Mutations in a nanobody designed against a Sphingobacterium DUF4286 protein

The target was a DUF4286 family protein from Sphingobacterium.

Target sequence: MYLYNISILVESPVHDTFLHWLQSEWLPSIRHDVKFLKMLDTPHEGHTYCVQLVVNSENDIRIFRDDHLVALQQYIGTHYGEKVFLFDSTMEYLSGQ

Starting nanobody, numbered sequentially like the target: QVQLQESGGGLVQAGGSLRVSCAASGRTFRENIVAWFRQAPGKEREFLAAMFGSSFTIYGDSVRGRFTISRDYAKNSVDLQLDGLRPEDTAVYYCAANQGVLFNPRNDEYNYWGQGTQVTVSS

Predicted structure:
Amino acid sequence: MYLYNISILVESPVHDTFLHWLQSEWLPSIRHDVKFLKMLDTPHEGHTYCVQLVVNSENDIRIFRDDHLVALQQYIGTHYGEKVFLFDSTMEYLSGQ
Amino acid sequence: QVQLQESGGGLVQAGGSLRVSCAASGRTFRENIVAWFRQAPGKEREFLAAMFGSSFTIYGDSVRGRFTISRDYAKNSVDLQLDGLRPEDTAVYYCAANQGVLFNPRNDEYNYWGQGTQVTVSS
Repeated sequence: MYLYNISILVESPVHDTFLHWLQSEWLPSIRHDVKFLKMLDTPHEGHTYCVQLVVNSENDIRIFRDDHLVALQQYIGTHYGEKVFLFDSTMEYLSGQ
Repeated sequence: QVQLQESGGGLVQAGGSLRVSCAASGRTFRENIVAWFRQAPGKEREFLAAMFGSSFTIYGDSVRGRFTISRDYAKNSVDLQLDGLRPEDTAVYYCAANQGVLFNPRNDEYNYWGQGTQVTVSS
């Protein structure tokens, strides 16, 4: 069992416009149960949000990336290429989780 | 196309400081993810730090608090300040760039690499 996390780093000048799009278009389009979180203690002046999902296999992460993350990468690259960035990580649940 | 060249390496005594620079041409670094790596002989390439956008930086655990990444927009360069140098910091230092918006510190997601600059720390 795995936790897949996508951190979304947003510079302040584009924050409101980007966040509105994310919550009205991209997040509703996701065909998976996801958690959407704001990081409260960041060392940067911008804003960091997380999209997280729990999956049974690493192959499910690849499918999610193909179905949803690629679209997010393309939209950001087109509209926000210097001001919004993505960082992902995969975590495995340890015994007793 | 981004072409990268490192400079500023050399010989320095333990406890000293050095500044290495990564210059780019073709495209500005403000559109790219830029990272620093190092490789000592017989060891795997190690992630040190990355910069993306005007505000975002990430550091590897081994260098947190000693190395500082910064962007110089006038020179179109990304620099790594190396402080508190130790003999084990001796390596070839490489800069790398990624054209996308997805950062990954671990591997071969970088499309462009410089030739490297040697840093040698004497005891």

All structures and effects on binding described here were predicted computationally, not measured in a laboratory.

Round 1 applied E31S, G53T and F56I to the starting nanobody, the initial template. In CDR1, Glu31 lay against the target's like-charged Glu82. In CDR2, Gly53 grazed the target, while Phe56 rested on its Leu9, Val10, Glu11, His44, Gly46 and Phe85. Computed binding fell sharply. No reliable pose emerged, although crowding at position 53 or a poorer fit at 56 could have contributed.

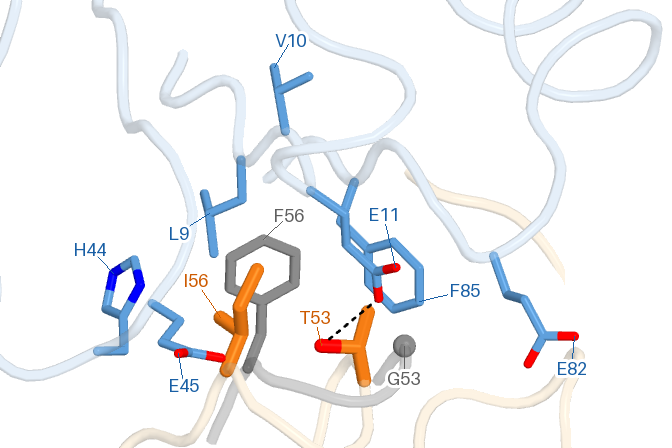
F56I and G53T near target Leu9, Glu11, His44 and Phe85, with old side chains gray, new ones orange and target residues blue. In every panel, a dashed line is a polar contact in that particular model; a bond that most other predictions lack is treated as absent in the text.

Round 2 made V101I and F103M in CDR3. Both original residues formed backbone hydrogen bonds with target Leu86, in a strand; Val101 also touched the target's helical Gln73 and Ile76, and Phe103 its Phe87. The variant was predicted to bind more weakly. It could not be placed with confidence, leaving the cause unresolved.

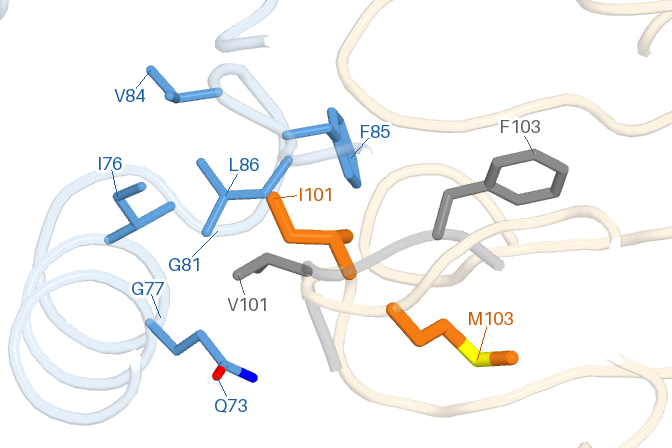
V101I and F103M, overlaid on the template's pose, near target Gln73, Ile76 and Leu86.

Round 3 combined E31S, F56I and F103M, replacing side chains that met target Glu82, the Leu9 patch and Phe87, respectively. It underperformed badly in silico, with no dependable pose. E31S and F56I were shared with round 1, making them suspects without separating their effects.

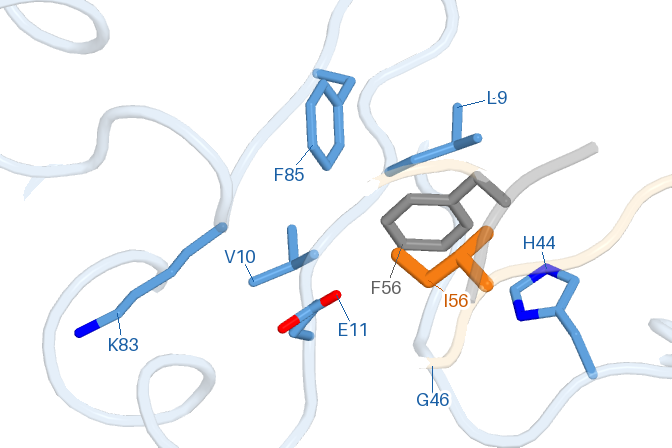
F56I beside target Leu9, Glu11, His44 and Phe85.

Round 4 introduced F56Y, T57D and F103V. The two phenylalanines covered the target's Leu9 patch and Phe87, whereas Thr57 had no lasting contact. These mutations were expected to reduce affinity greatly. The binding mode was uncertain, but a new carboxylate near the target's acidic Glu11 loop was one possible liability.

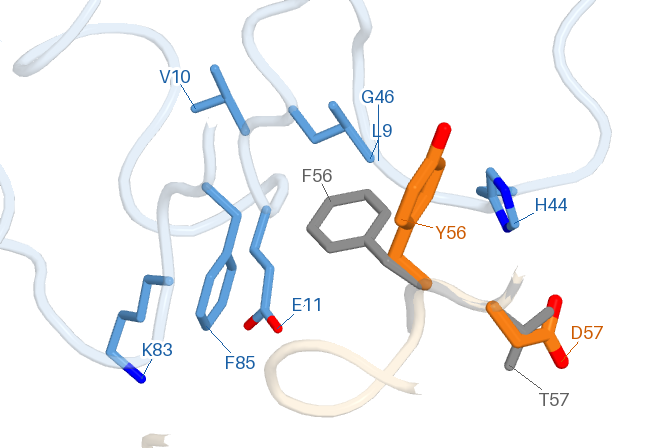
F56Y and T57D, overlaid on the template's pose, near target Leu9, Glu11 and His44.

Round 5 tested R30P, S54G and T57V. Arg30 in CDR1 brushed target Glu82, Ser54 in CDR2 hydrogen-bonded to target Glu11, and Thr57 had no regular partner. Computed binding was essentially unchanged, and the template was retained. Pro30 and Gly54 made no persistent contacts, but Val57 gained a backbone hydrogen bond to target His44, and the binder's Phe103 and Asn104 bonded to target Asp88. These gains may have offset the lost bonds to Glu11.

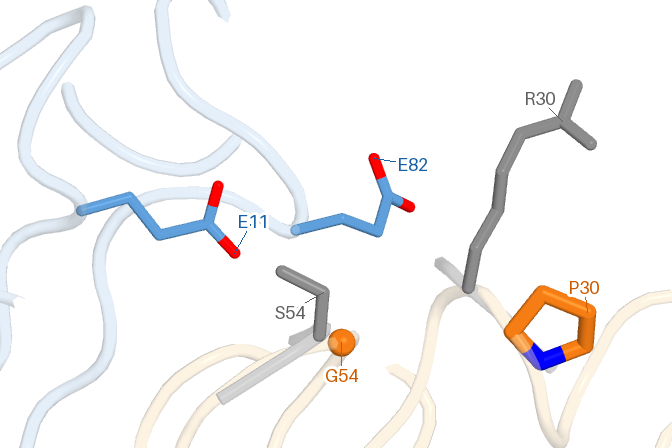
S54G and R30P with target Glu11 and Glu82.

Round 6 comprised I33L, F52R and F103L. Ile33 in CDR1 and Phe52 in CDR2 both leaned on target Phe85, Phe52 also reached target Leu9, and Phe103 lay on target Phe87. The variant was predicted to bind far more weakly and had no trustworthy pose. A charged arginine may have suited this hydrophobic surface poorly, though it was not tested alone.

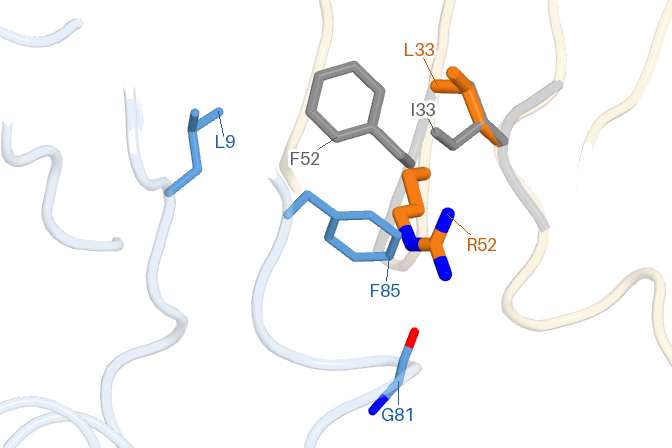
F52R and I33L, overlaid on the template's pose, near target Leu9 and Phe85.

Round 7 made the single mutation N104S in CDR3, where Asn104 only skimmed target Asp88. Computed binding went up, and the variant became the template. Ser104 had no consistent contact, and the binder's Phe56 lost its contact with target Val10, so the contacts did not explain the gain.

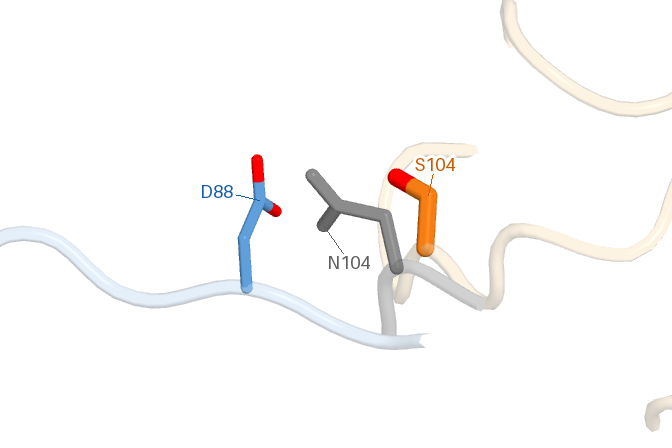
N104S beside target Asp88.

Round 8 applied F52Y, F56H and F103Y. In the template, Phe52 touched target Phe85, Phe56 covered target Leu9, Glu11, His44 and Phe85, and Phe103 met target Phe87. The result was a steep drop in computed binding, without a credible pose. Each replacement kept a ring but added polar atoms, which may have been costly to bury.

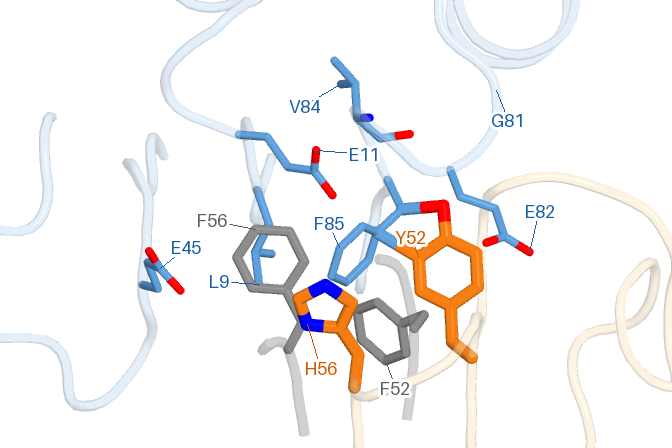
F56H and F52Y near target Leu9, Glu11 and Phe85.

Round 9 tested F52N alone, replacing a ring that rested on target Phe85. The mutation was expected to reduce affinity severely. No pose was well supported, but the result suggested that a polar amide was unwelcome beside this hydrophobic part of the target.

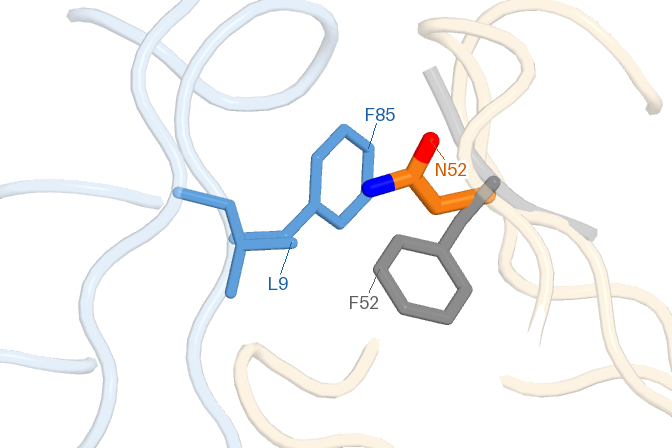
F52N, overlaid on the template's pose, near target Leu9 and Phe85.

Round 10 paired F56S with L102I. Phe56 occupied the target's Leu9 patch, and Leu102 in CDR3 touched target Gln73, Leu86 and Phe87. The pair underperformed by a wide margin in silico, and its position on the target was uncertain. Serine offered little hydrophobic surface and isoleucine branched closer to the backbone; either could have disturbed packing.

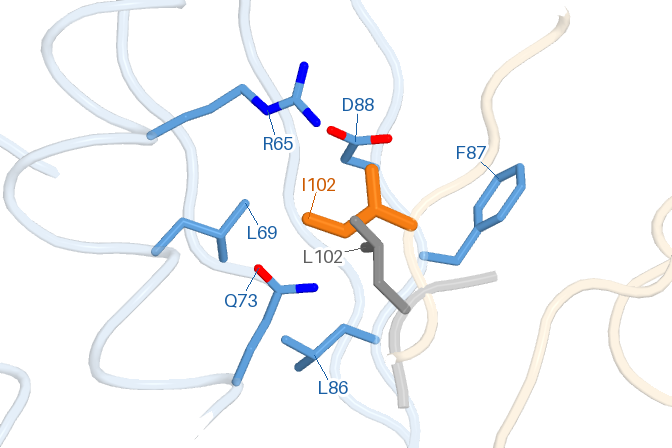
L102I among target Leu69, Gln73, Leu86 and Phe87.

Round 11 isolated F103M, at the residue that bonded to the backbone of target Leu86 and lay against Phe87. Predicted affinity stayed about level, and the template stood. Met103 touched target Phe85 and formed backbone hydrogen bonds with both Leu86 and Asp88. The binder's Ser104 also bonded to Asp88, while its Ile33 lost contact with Phe85, among other shifts. Backbone pairing apparently did not require a ring here, which pointed to the accompanying mutations in rounds 2 and 3.

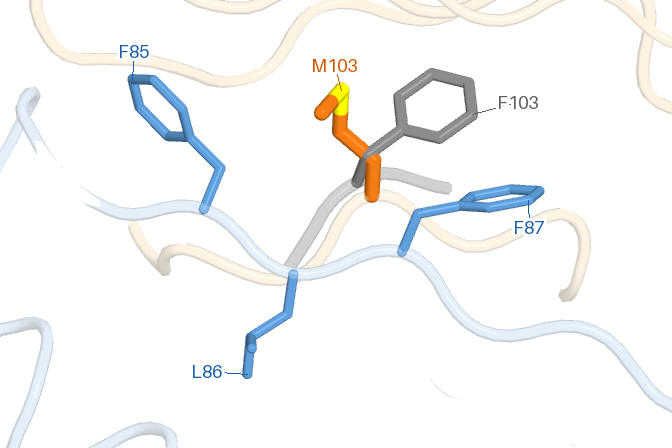
F103M beside target Phe85, Leu86 and Phe87.

Round 12 introduced S54K and P105D. Ser54 was hydrogen-bonded to target Glu11, and Pro105 in CDR3 had no stable contact. The variant was predicted to bind more tightly, and both mutations entered the template. Lys54 kept only the backbone bond to Glu11. Asp105 touched target Phe87 and Ser89 and paired with the backbone of Asp88, while the binder's Phe52 and framework Phe47 gained contact with Phe87. Unlike proline, aspartate has a backbone NH, which may have extended the strand pairing, although lysine could also have helped near the acidic Glu11.

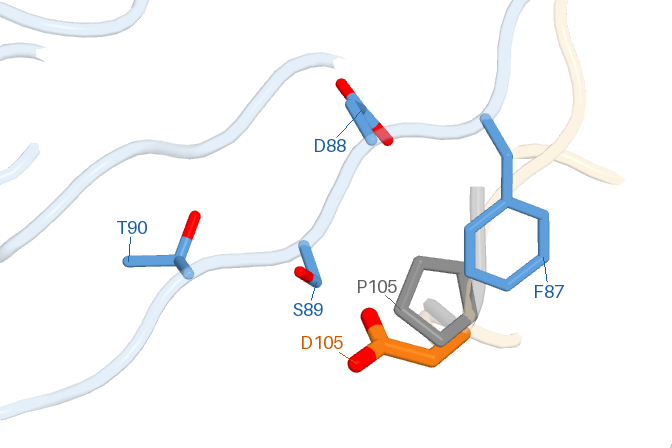
P105D near target Phe87, Asp88, Ser89 and Thr90, with the old binder overlaid on the new pose.

Round 13 combined V101I and R106N in CDR3. Val101 touched target Gln73 and Ile76, and Arg106 formed a salt bridge with target Asp88 while lying near the like-charged Arg65. Computed binding went down. Ile101 kept valine's contacts and added packing on target Phe85 and Leu86, but Asn106 had no steady partner, and the binder's Phe47 and Phe52 lost contact with Phe87. The missing salt bridge, the bulkier isoleucine or both may have been responsible.

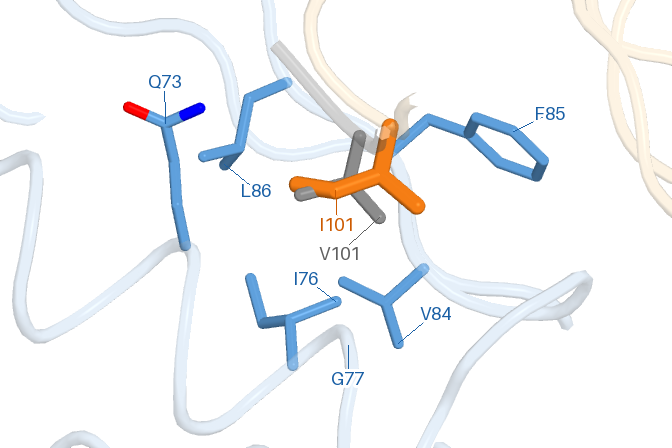
V101I among target Gln73, Ile76, Phe85 and Leu86.

Round 14 made F52N, I58A and V101I. Phe52 now touched target Leu9, Phe85 and Phe87, Ile58 in CDR2 touched Phe87, and Val101 sat against the target helix. Much weaker binding was predicted, with no convincing pose. F52N had been damaging alone and might have sufficed here.

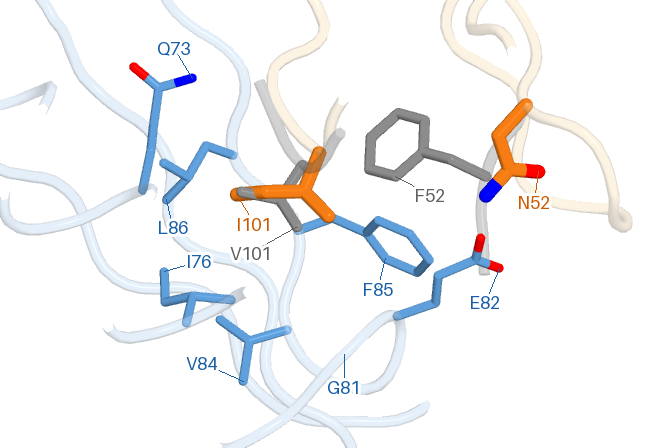
V101I and F52N near target Gln73, Ile76, Phe85 and Leu86.

Round 15 tested F52G, I58A and F103M. Phe52 and Ile58 both lay on target Phe87, Phe52 also met Leu9 and Phe85, and Phe103 paired with the backbone of target Leu86 and Asp88. The variant outperformed the template in silico and replaced it. Gly52 hardly reached Phe85, Ala58 still touched Phe87, and Met103 kept both backbone bonds while packing against Leu86 and Phe87. Trimming CDR2 may have let CDR3 settle against the strand, and glycine, unlike asparagine, brought no polar side chain to bury. No single mutation could be credited.

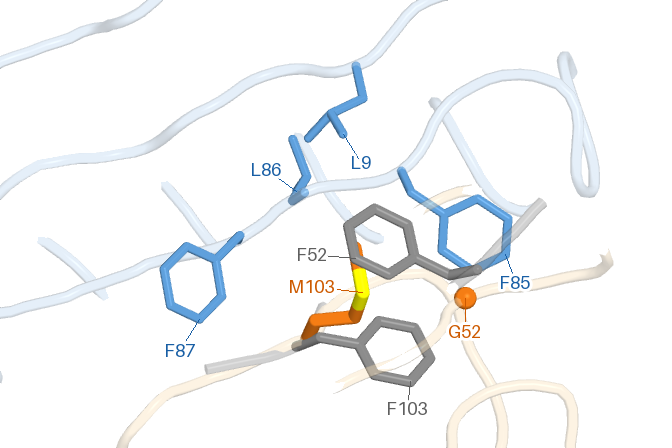
F103M and F52G near target Leu9, Phe85, Leu86 and Phe87.

Round 16 applied G52R, S104I and D105K. Gly52 lay at the edge of target Phe85, and Ser104 now hydrogen-bonded to target Asp88. Asp105 bonded to the backbone of target Asp88 and Thr90, despite sharing the former's charge. The mutations were expected to reduce affinity drastically, and no reliable complex was obtained. Possible causes included a charge beside Phe85, the loss of the serine hydroxyl and a disrupted bond to Thr90.

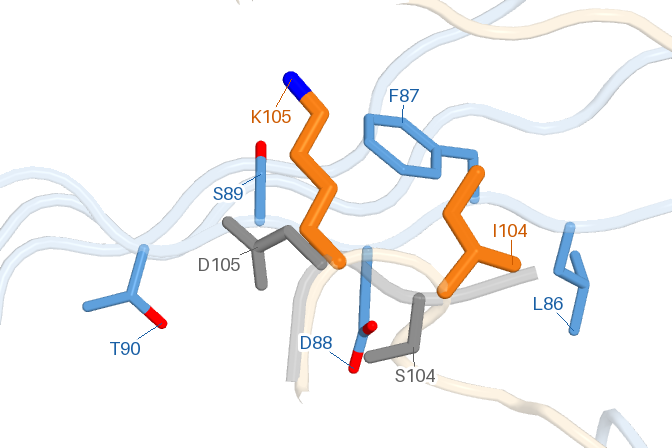
D105K and S104I, overlaid on the template's pose, near target Phe87, Asp88 and Thr90.

Round 17 paired G53S with S104A. Gly53 made glancing contact with target Glu82 and Phe85, and Ser104 bonded to target Asp88. Computed binding dropped steeply, and the pose was unresolved. Alanine could not supply the side-chain hydrogen bond, and position 53 may have needed glycine's small size or flexibility, a possibility also raised by round 1.

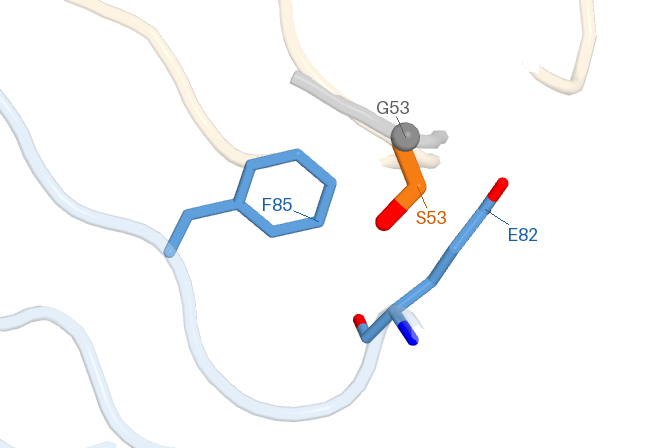
G53S, overlaid on the template's pose, near target Glu82 and Phe85.

Round 18 made I33E alone, at the CDR1 residue resting on target Phe85. The variant was predicted to bind much more weakly. Glu33 scarcely touched the ring, and although the binder's Met103 now reached it, Arg106 lost its salt bridge to target Asp88. Replacing a hydrophobic contact with a carboxylate probably accounted for the decline.

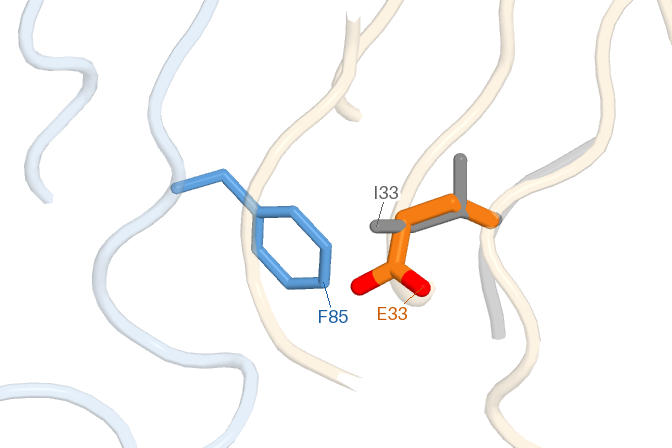
I33E beside target Phe85.

Round 19 tested F56L, where Phe56 covered target Leu9, Glu11, His44 and Phe85. Computed binding hardly moved, so the template was kept. Leu56 touched the same residues; the binder's Tyr59 and Met103 gained contacts with target Pro43 and Phe85, respectively, and its Arg106 stopped packing against target Arg65. A suitably shaped hydrophobic side chain seemed sufficient at position 56.

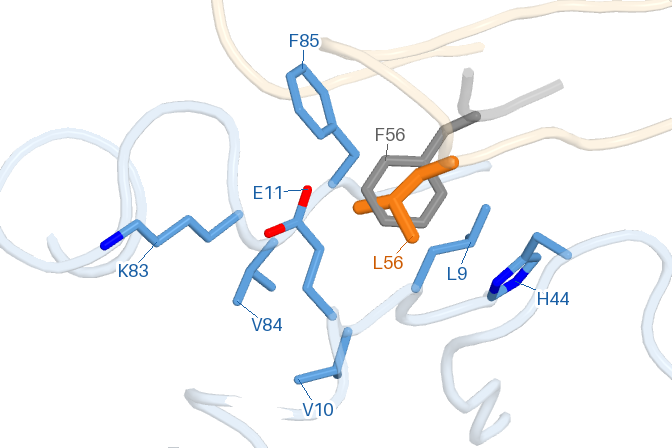
F56L among target Leu9, Glu11, His44 and Phe85.

The best design overall came from round 15 and carried F52G, S54K, I58A, F103M, N104S and P105D. It was predicted to bind far more tightly than the starting nanobody, with a confidently modelled interface.

Final sequence: QVQLQESGGGLVQAGGSLRVSCAASGRTFRENIVAWFRQAPGKEREFLAAMGGKSFTAYGDSVRGRFTISRDYAKNSVDLQLDGLRPEDTAVYYCAANQGVLMSDRNDEYNYWGQGTQVTVSS

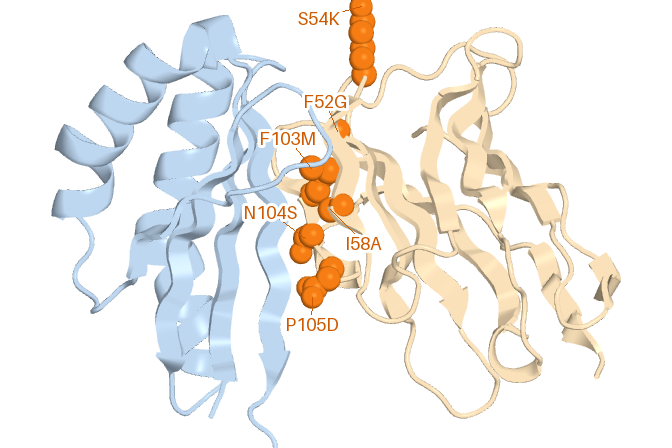
The final complex, with the target pale blue, the binder pale orange and side chains that differ from the start as orange spheres.

The predictions favored a binder whose CDR3 ran along the target strand from Phe85 to Thr90, with backbone hydrogen bonds from positions 101, 103 and 105 to target Leu86 and Asp88. The preferred design held Val101 and Leu102 against the target helix around Gln73, methionine at 103 (phenylalanine was comparable in an earlier template), and aspartate in place of proline at 105. Its Ser104 and Arg106 offered a hydroxyl and a positive charge to target Asp88. Hydrophobic side chains covered the target's exposed rings: Ile33 and Phe56, or equally Leu56, on Phe85, and Phe47 and Ala58 on Phe87. The binder's Asn32 added a hydrogen bond to target Glu82.

The clearest substitutions to avoid were glutamate at 33 and asparagine at 52, both polar groups beside target Phe85, although position 52 accepted glycine alongside Ala58 and Met103. On weaker evidence, drawn only from combined mutations, the predictions also disfavored arginine or tyrosine at 52, a side chain at 53, polar residues or isoleucine at 56, isoleucine at 101 or 102, lysine at 105, and removal of the groups at 104 and 106 that engaged target Asp88.